# Mutating an antibody Fv against an Aliidongia ACT domain-containing protein

The target, an ACT domain-containing protein from Aliidongia: MSTDTVRLDADRVALLEQAQLEQTQTVTACFAVRAAADPGSLPRILELFAKRGLVPSSVQARLTGGAESALSVDLQVGGMEPALVEVVAESLRQIWVVERVLTAEVLPARVA

The starting Fv, numbered sequentially along each chain: VH: EVQLQQSGPVLVKPGASVKISCKASGYTFTYYQMHWVRQSNGKSLEWIGRIEPEDGKASYKHNFKDKASLTVDKSSSTAYMELHSLTSEDSAVYYCARKPLRYWGQGTTLTVSS VL: QAVVTQESALTTSPGETVTLTCRSSTGAVAHGYEFNWVQEKPDHLFTGLIAGTSYRSPGVPARFSGSLIGDKAALTITGAQTEDEAIYFCALGPQSLPVFGGGTKLTVL

Every structure and binding effect described here is a computational prediction, not a measurement.

## 1. VL Ser54 to Gly

This CDR-L2 mutation ranked lower than the starting design, the first baseline. The backbone of Ser54 had hydrogen-bonded to target Asp38, whereas the variant could not be placed reliably. Glycine retains those backbone atoms, so its added flexibility may have unsettled the loop.

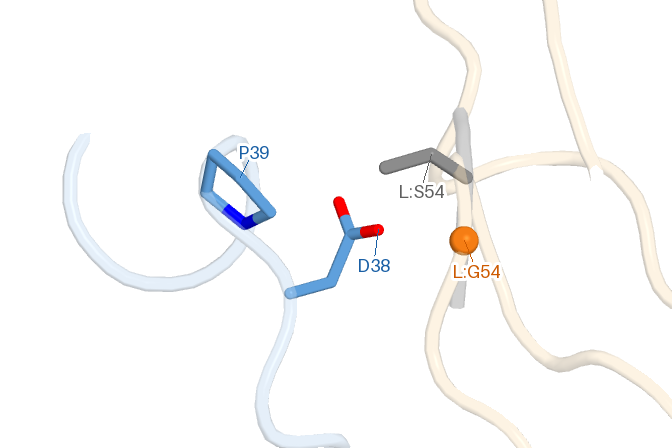
VL Ser54 to Gly near target Asp38 and Pro39, with the old side chain gray, the new one orange and target residues blue. In every panel, a dashed line is a polar contact in that particular model; the text counts only contacts that most of the models share.

## 2. VH Arg50 to Tyr, VH Lys99 to Tyr, VL Asn36 to Ser

Predicted affinity was far lower, and the binding mode became uncertain. Arg50 had lain against target Gln94, and Asn36 against target Trp96. Lys99, in CDR-H3, had hydrogen-bonded to the target backbone at Arg93, Ile95 and Val98. Tyrosine cannot mimic lysine's multiple hydrogen-bond donors, though any of the mutations could have contributed.

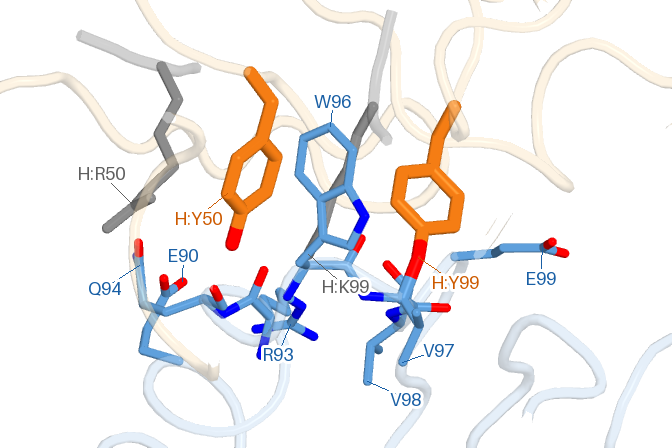
VH Lys99 to Tyr and Arg50 to Tyr near target Arg93, Gln94 and Trp96.

## 3. VH Gln33 to Tyr, VL Gly32 to Met, VL Gly52 to Asn

The calculation strongly disfavored this variant and yielded no trustworthy complex. Gln33 had hydrogen-bonded to the backbone of target Arg93. Gly32 had grazed target Arg44, and Gly52 target Asp38 and Val97. Replacing glycines may have crowded the interface or strained the loops.

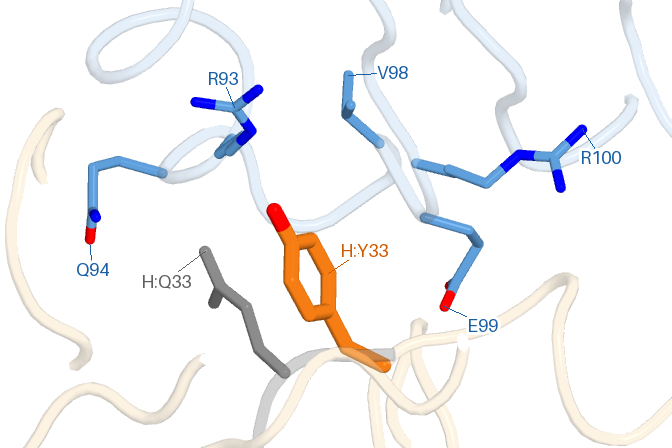
VH Gln33 to Tyr near target Arg93 and Glu99.

## 4. VH Tyr31 to Asp, VH Gln33 to Thr, VL Glu34 to Asp

This combination ranked level with the baseline. Asp31, in CDR-H1, added a salt bridge to the packing that tyrosine had made with target Arg100, but Thr33 lost the hydrogen bond to target Arg93. VL Asp34 kept its backbone bonds to target Trp96 and Val97. Gains and losses may have cancelled.

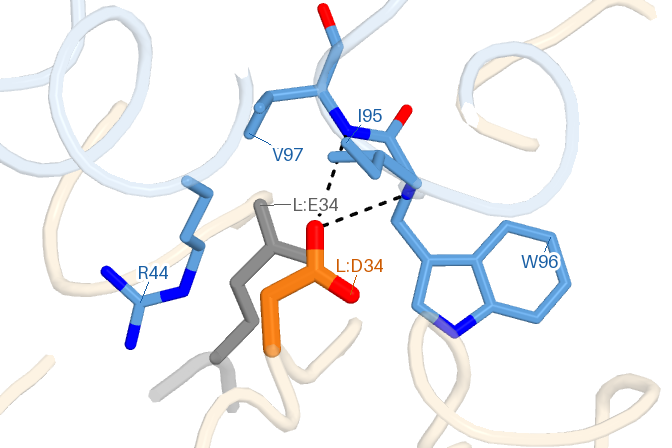
VL Glu34 to Asp near target Arg44, Trp96 and Val97.

## 5. VL Leu92 to Asn

Predicted affinity was essentially unchanged. Neither residue at this CDR-L3 position made lasting contact with the target, and the contacts that shifted elsewhere brought no net benefit.

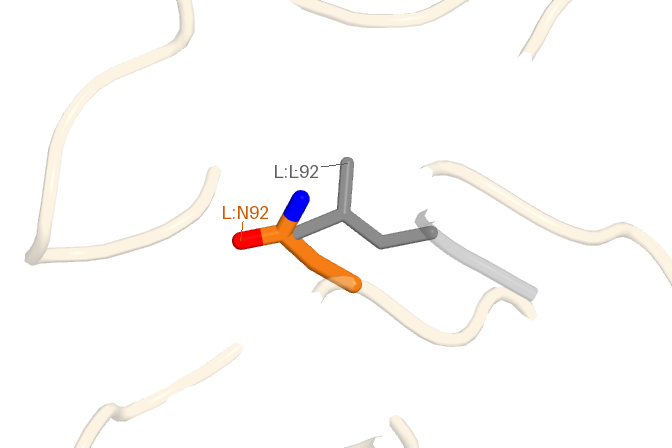
VL Leu92 to Asn, with no target residue close enough to draw.

## 6. VH Gln33 to Tyr, VH Glu52 to Tyr, VL Gly32 to Thr

The prediction was about even with the baseline. Both tyrosines rested on target Arg93. Tyr52, in CDR-H2, also hydrogen-bonded to it and removed a negative charge near target Glu90, while Tyr33 gave up glutamine's backbone bond. Thr32 only brushed target Arg44. Tyr33 could therefore be accommodated, and probably did not explain variant 3 alone.

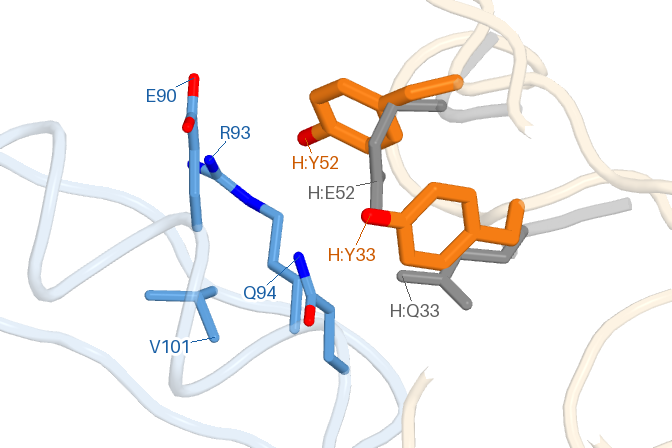
VH Glu52 to Tyr and Gln33 to Tyr near target Glu90 and Arg93.

## 7. VL Pro94 to Tyr

The ranking hardly moved. Proline had made no consistent contact from this CDR-L3 position, and tyrosine just reached target Lys51, probably too lightly to matter.

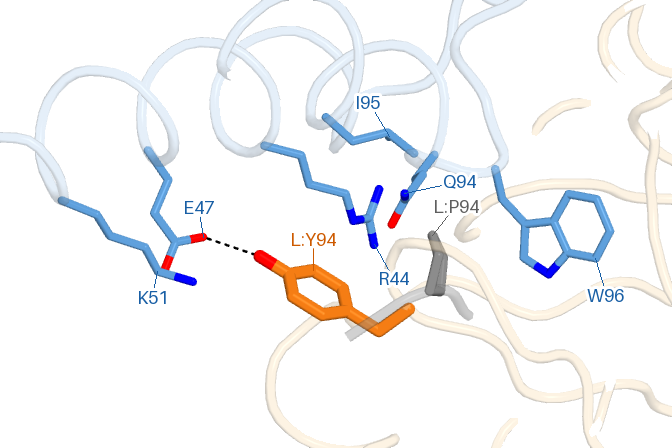
VL Pro94 to Tyr near target Lys51 and Trp96.

## 8. VL Thr53 to Arg

The calculation showed no preference. Arg53 lost threonine's backbone hydrogen bond to target Asp38 and found no stable partner. Elsewhere, salt bridges from VH Arg50 to target Glu90 and VH Glu54 to target Arg100 may have compensated.

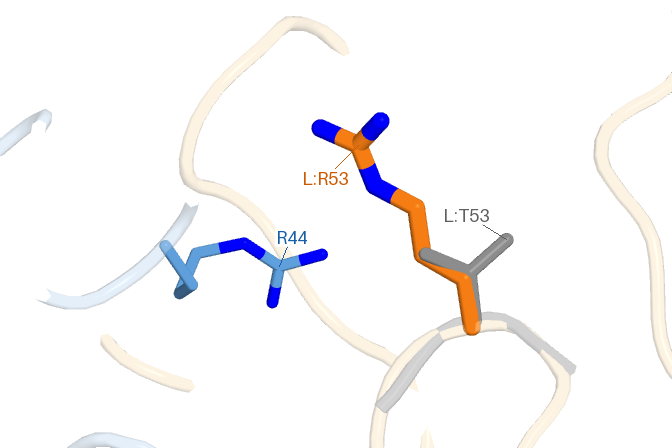
VL Thr53 to Arg near target Arg44, with the old binder laid onto the new pose.

## 9. VL His31 to Phe, VL Glu34 to Trp, VL Pro58 to Lys

This variant came out behind in the prediction, without a dependable pose. His31 had made no regular contact, and Pro58 had touched target Glu68. Glu34, in CDR-L1, had hydrogen-bonded to the backbone of target Trp96 and Val97. Tryptophan may have been too bulky there, although its effect was not isolated.

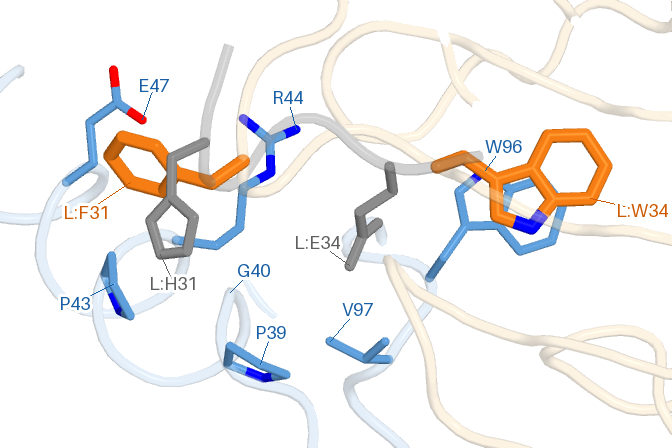
VL Glu34 to Trp and His31 to Phe near target Arg44 and Trp96, with the variant laid onto the earlier pose.

## 10. VL Gly93 to Leu

Predicted affinity stayed about the same. Leucine in CDR-L3 packed against target Trp96, which glycine had only skimmed. Extra hydrophobic contact with this already well-surrounded ring apparently added little.

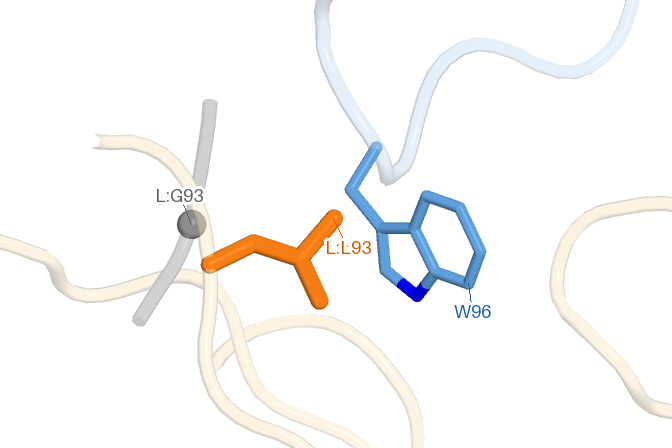
VL Gly93 to Leu beside target Trp96.

## 11. VL Ala51 to Leu, VL Gly93 to Tyr, VL Pro98 to Ser

The variant was inferior by the score, and its placement was unresolved. Framework Ala51 had lightly touched target Asp38 and Val97, while Gly93 and Pro98 had bordered target Trp96. Enlarging small residues while removing proline's ring may have spoiled the fit around that target loop.

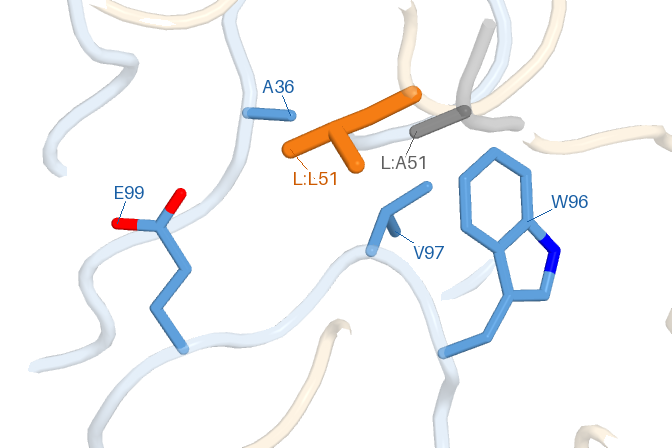
VL Ala51 to Leu near target Ala36, Trp96 and Val97.

## 12. VL Thr53 to Tyr

This mutation tied with the baseline in the prediction. Tyrosine preserved the backbone bond to target Asp38 and added packing on target Gly40 and Arg44. Together with variant 8, this suggested a tolerant position.

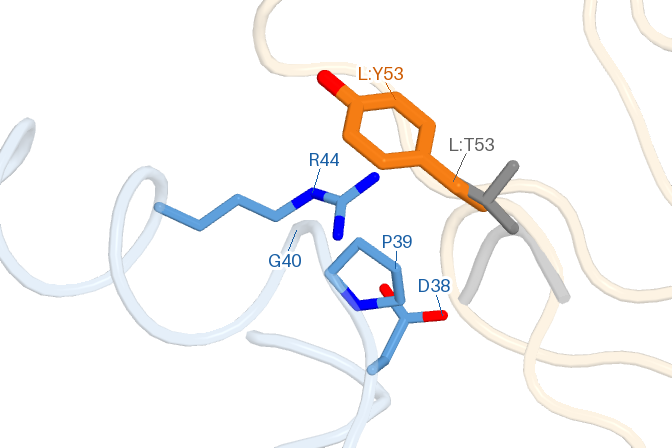
VL Thr53 to Tyr near target Asp38, Gly40 and Arg44.

## 13. VH Tyr32 to Phe

This variant ranked higher and became the baseline. Both rings packed on target Glu99, but without the hydroxyl the pose shifted. VH Gln33 now paired backbone to backbone with that strand residue, VH Arg50 formed a salt bridge with target Glu90, and VH acids moved clear of target Glu86 and Glu90. The benefit plausibly came from this repositioning.

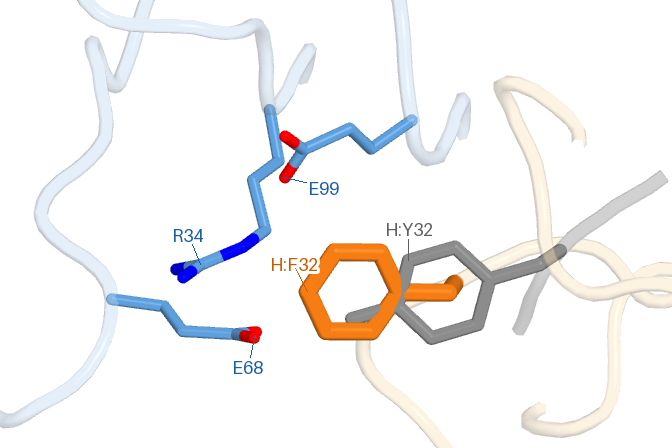
VH Tyr32 to Phe near target Arg34, Glu68 and Glu99.

## 14. VL Glu34 to Leu

Predicted affinity fell below that of the Phe32 baseline. In the shifted pose, Glu34 had formed a salt bridge with target Arg44 and a hydrogen bond to the backbone of target Trp96. Leucine made neither and scarcely touched Trp96. VH Gln33's strand pairing also disappeared, suggesting that a large nonpolar group here disturbed the wider fit.

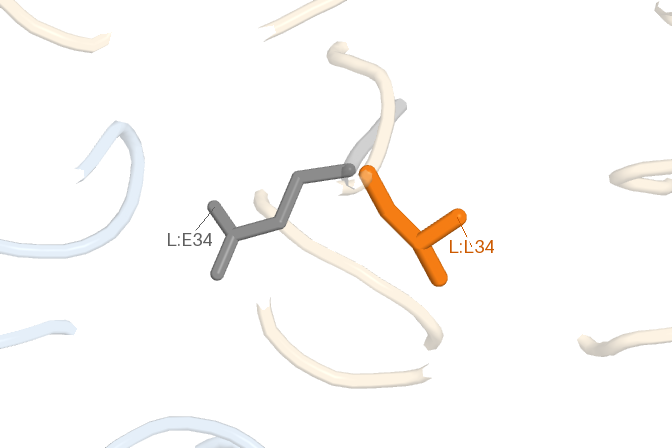
VL Glu34 to Leu, with the old binder laid onto the new pose and no target residue close enough to draw.

## 15. VL Ser96 to Met

This CDR-L3 mutation came out far ahead in the prediction and was carried forward. Serine and methionine made the same backbone hydrogen bond to target Gln94. Elsewhere, target Glu68 exchanged its salt bridge with VH Arg98 for contacts with VH Thr28 and Tyr31. These changes did not clearly explain so large a gain.

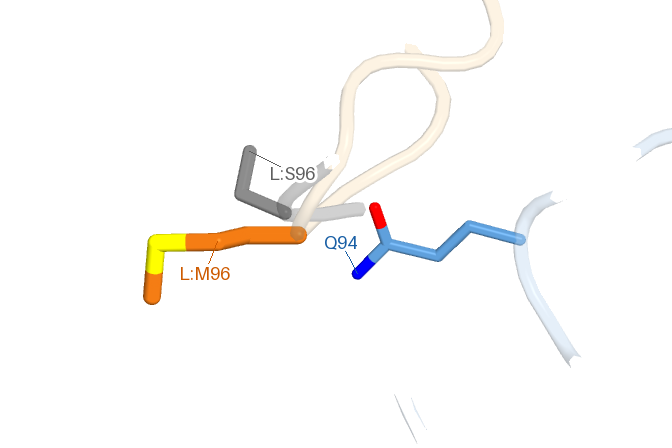
VL Ser96 to Met beside target Gln94.

## 16. VH Tyr31 to Asp, VH Gln33 to Met, VL Glu34 to Gly

The calculation favored this variant over the Met96 baseline, and all three mutations were kept. Asp31 formed salt bridges with target Arg34 and Arg100, where tyrosine had offered only packing. Met33 retained the backbone pairing with target Glu99 and extended its packing to target Arg93, Val98 and Arg100. VL Gly34 gave up the salt bridge to target Arg44, which was thus dispensable in this combination. No single mutation could be credited.

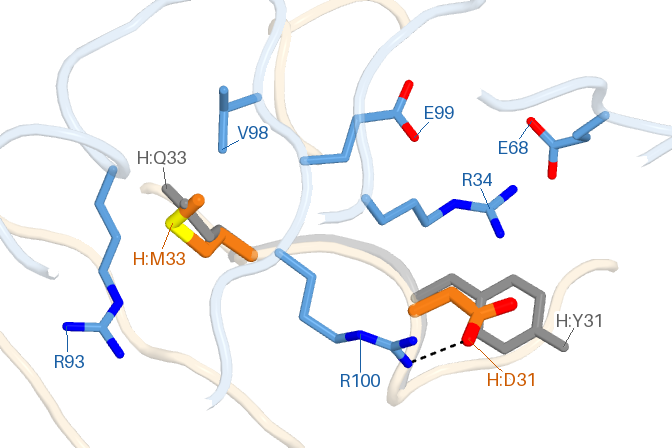
VH Gln33 to Met and Tyr31 to Asp near target Arg34, Arg93, Glu99 and Arg100.

## 17. VH Arg98 to Tyr, VH Lys99 to Arg, VL His31 to Asp

This variant ranked far below the baseline from variant 16. Tyr98 lost the salt bridge to target Glu68, and VL Asp31 lost histidine's faint contact with target Arg44. As the pose shifted, Arg99 paired with target Glu68 and Glu99, abandoning lysine's backbone bonds and its packing on target Trp96. Keeping the positive charge was apparently no substitute for lysine's geometry, though the other mutations may have shared the cost.

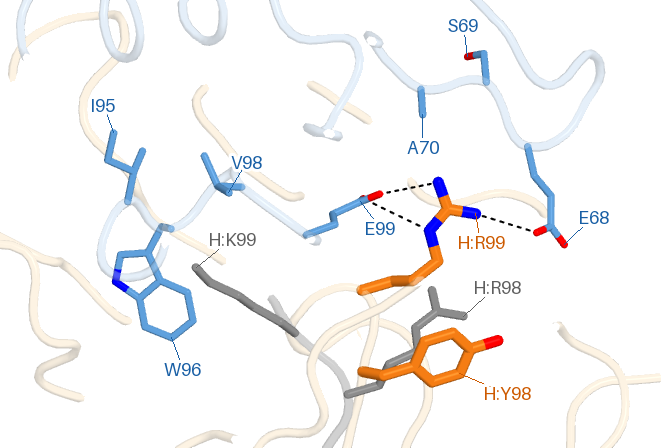
VH Lys99 to Arg and Arg98 to Tyr near target Glu68, Trp96 and Glu99.

## 18. VH Arg50 to Gln, VH Glu52 to Trp, VL Ala91 to Phe

Predicted affinity dropped sharply, and no credible pose emerged. Arg50 and Glu52 had formed salt bridges with target Glu90 and Arg93, which neutral replacements could not supply. Ala91 had sat against target Trp96, where phenylalanine may have lacked room.

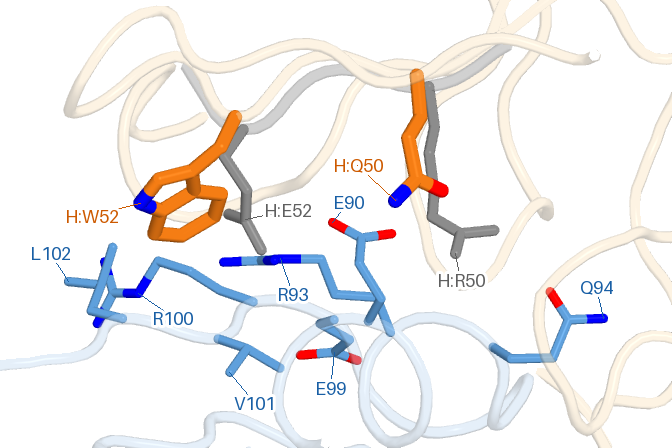
VH Glu52 to Trp and Arg50 to Gln near target Glu90 and Arg93, with the variant laid onto the earlier pose.

## The resulting design

Variant 16 was the best overall, ranking far above the start with a confidently predicted interface. It carried VH Asp31, Phe32 and Met33, and VL Gly34 and Met96.

Its sequence: VH: EVQLQQSGPVLVKPGASVKISCKASGYTFTDFMMHWVRQSNGKSLEWIGRIEPEDGKASYKHNFKDKASLTVDKSSSTAYMELHSLTSEDSAVYYCARKPLRYWGQGTTLTVSS VL: QAVVTQESALTTSPGETVTLTCRSSTGAVAHGYGFNWVQEKPDHLFTGLIAGTSYRSPGVPARFSGSLIGDKAALTITGAQTEDEAIYFCALGPQMLPVFGGGTKLTVL

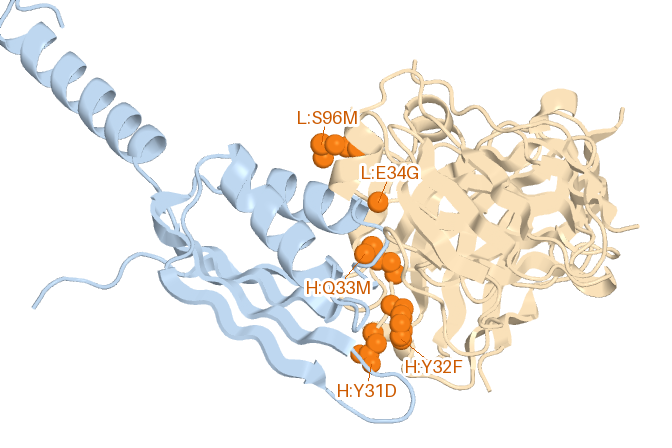
The final complex, with the target pale blue, the binder pale orange and side chains that differ from the start as orange spheres.

## What the predictions favored

The predictions favored enclosing target Trp96 with VH His35 and Leu101 and VL Asn36, Ala91 and Pro98, while a lysine at VH 99 hydrogen-bonded to the surrounding target backbone. Along the adjoining target strand, they favored phenylalanine at VH 32 and, within a combination, methionine at VH 33. Methionine at VL 96 gave a large predicted gain and, in the final model, packed on target Glu90 and Ser91 in the helix.

Around this core, the preferred design matched charges: VH Asp31 with target Arg34 and Arg100, VH Glu52 with target Arg93, and VH Arg50, Lys57 and Arg98 with target Glu90, Glu86 and Glu68, respectively.

The calculations argued against glycine at VL 54 and large hydrophobic residues at VL 34, where an acid or glycine was accommodated. Combinations that replaced VH Lys99 or Arg50, or enlarged several small residues, were also disfavored. Extra bulk at VL 53 or 94, or leucine alone at VL 93, brought no predicted advantage.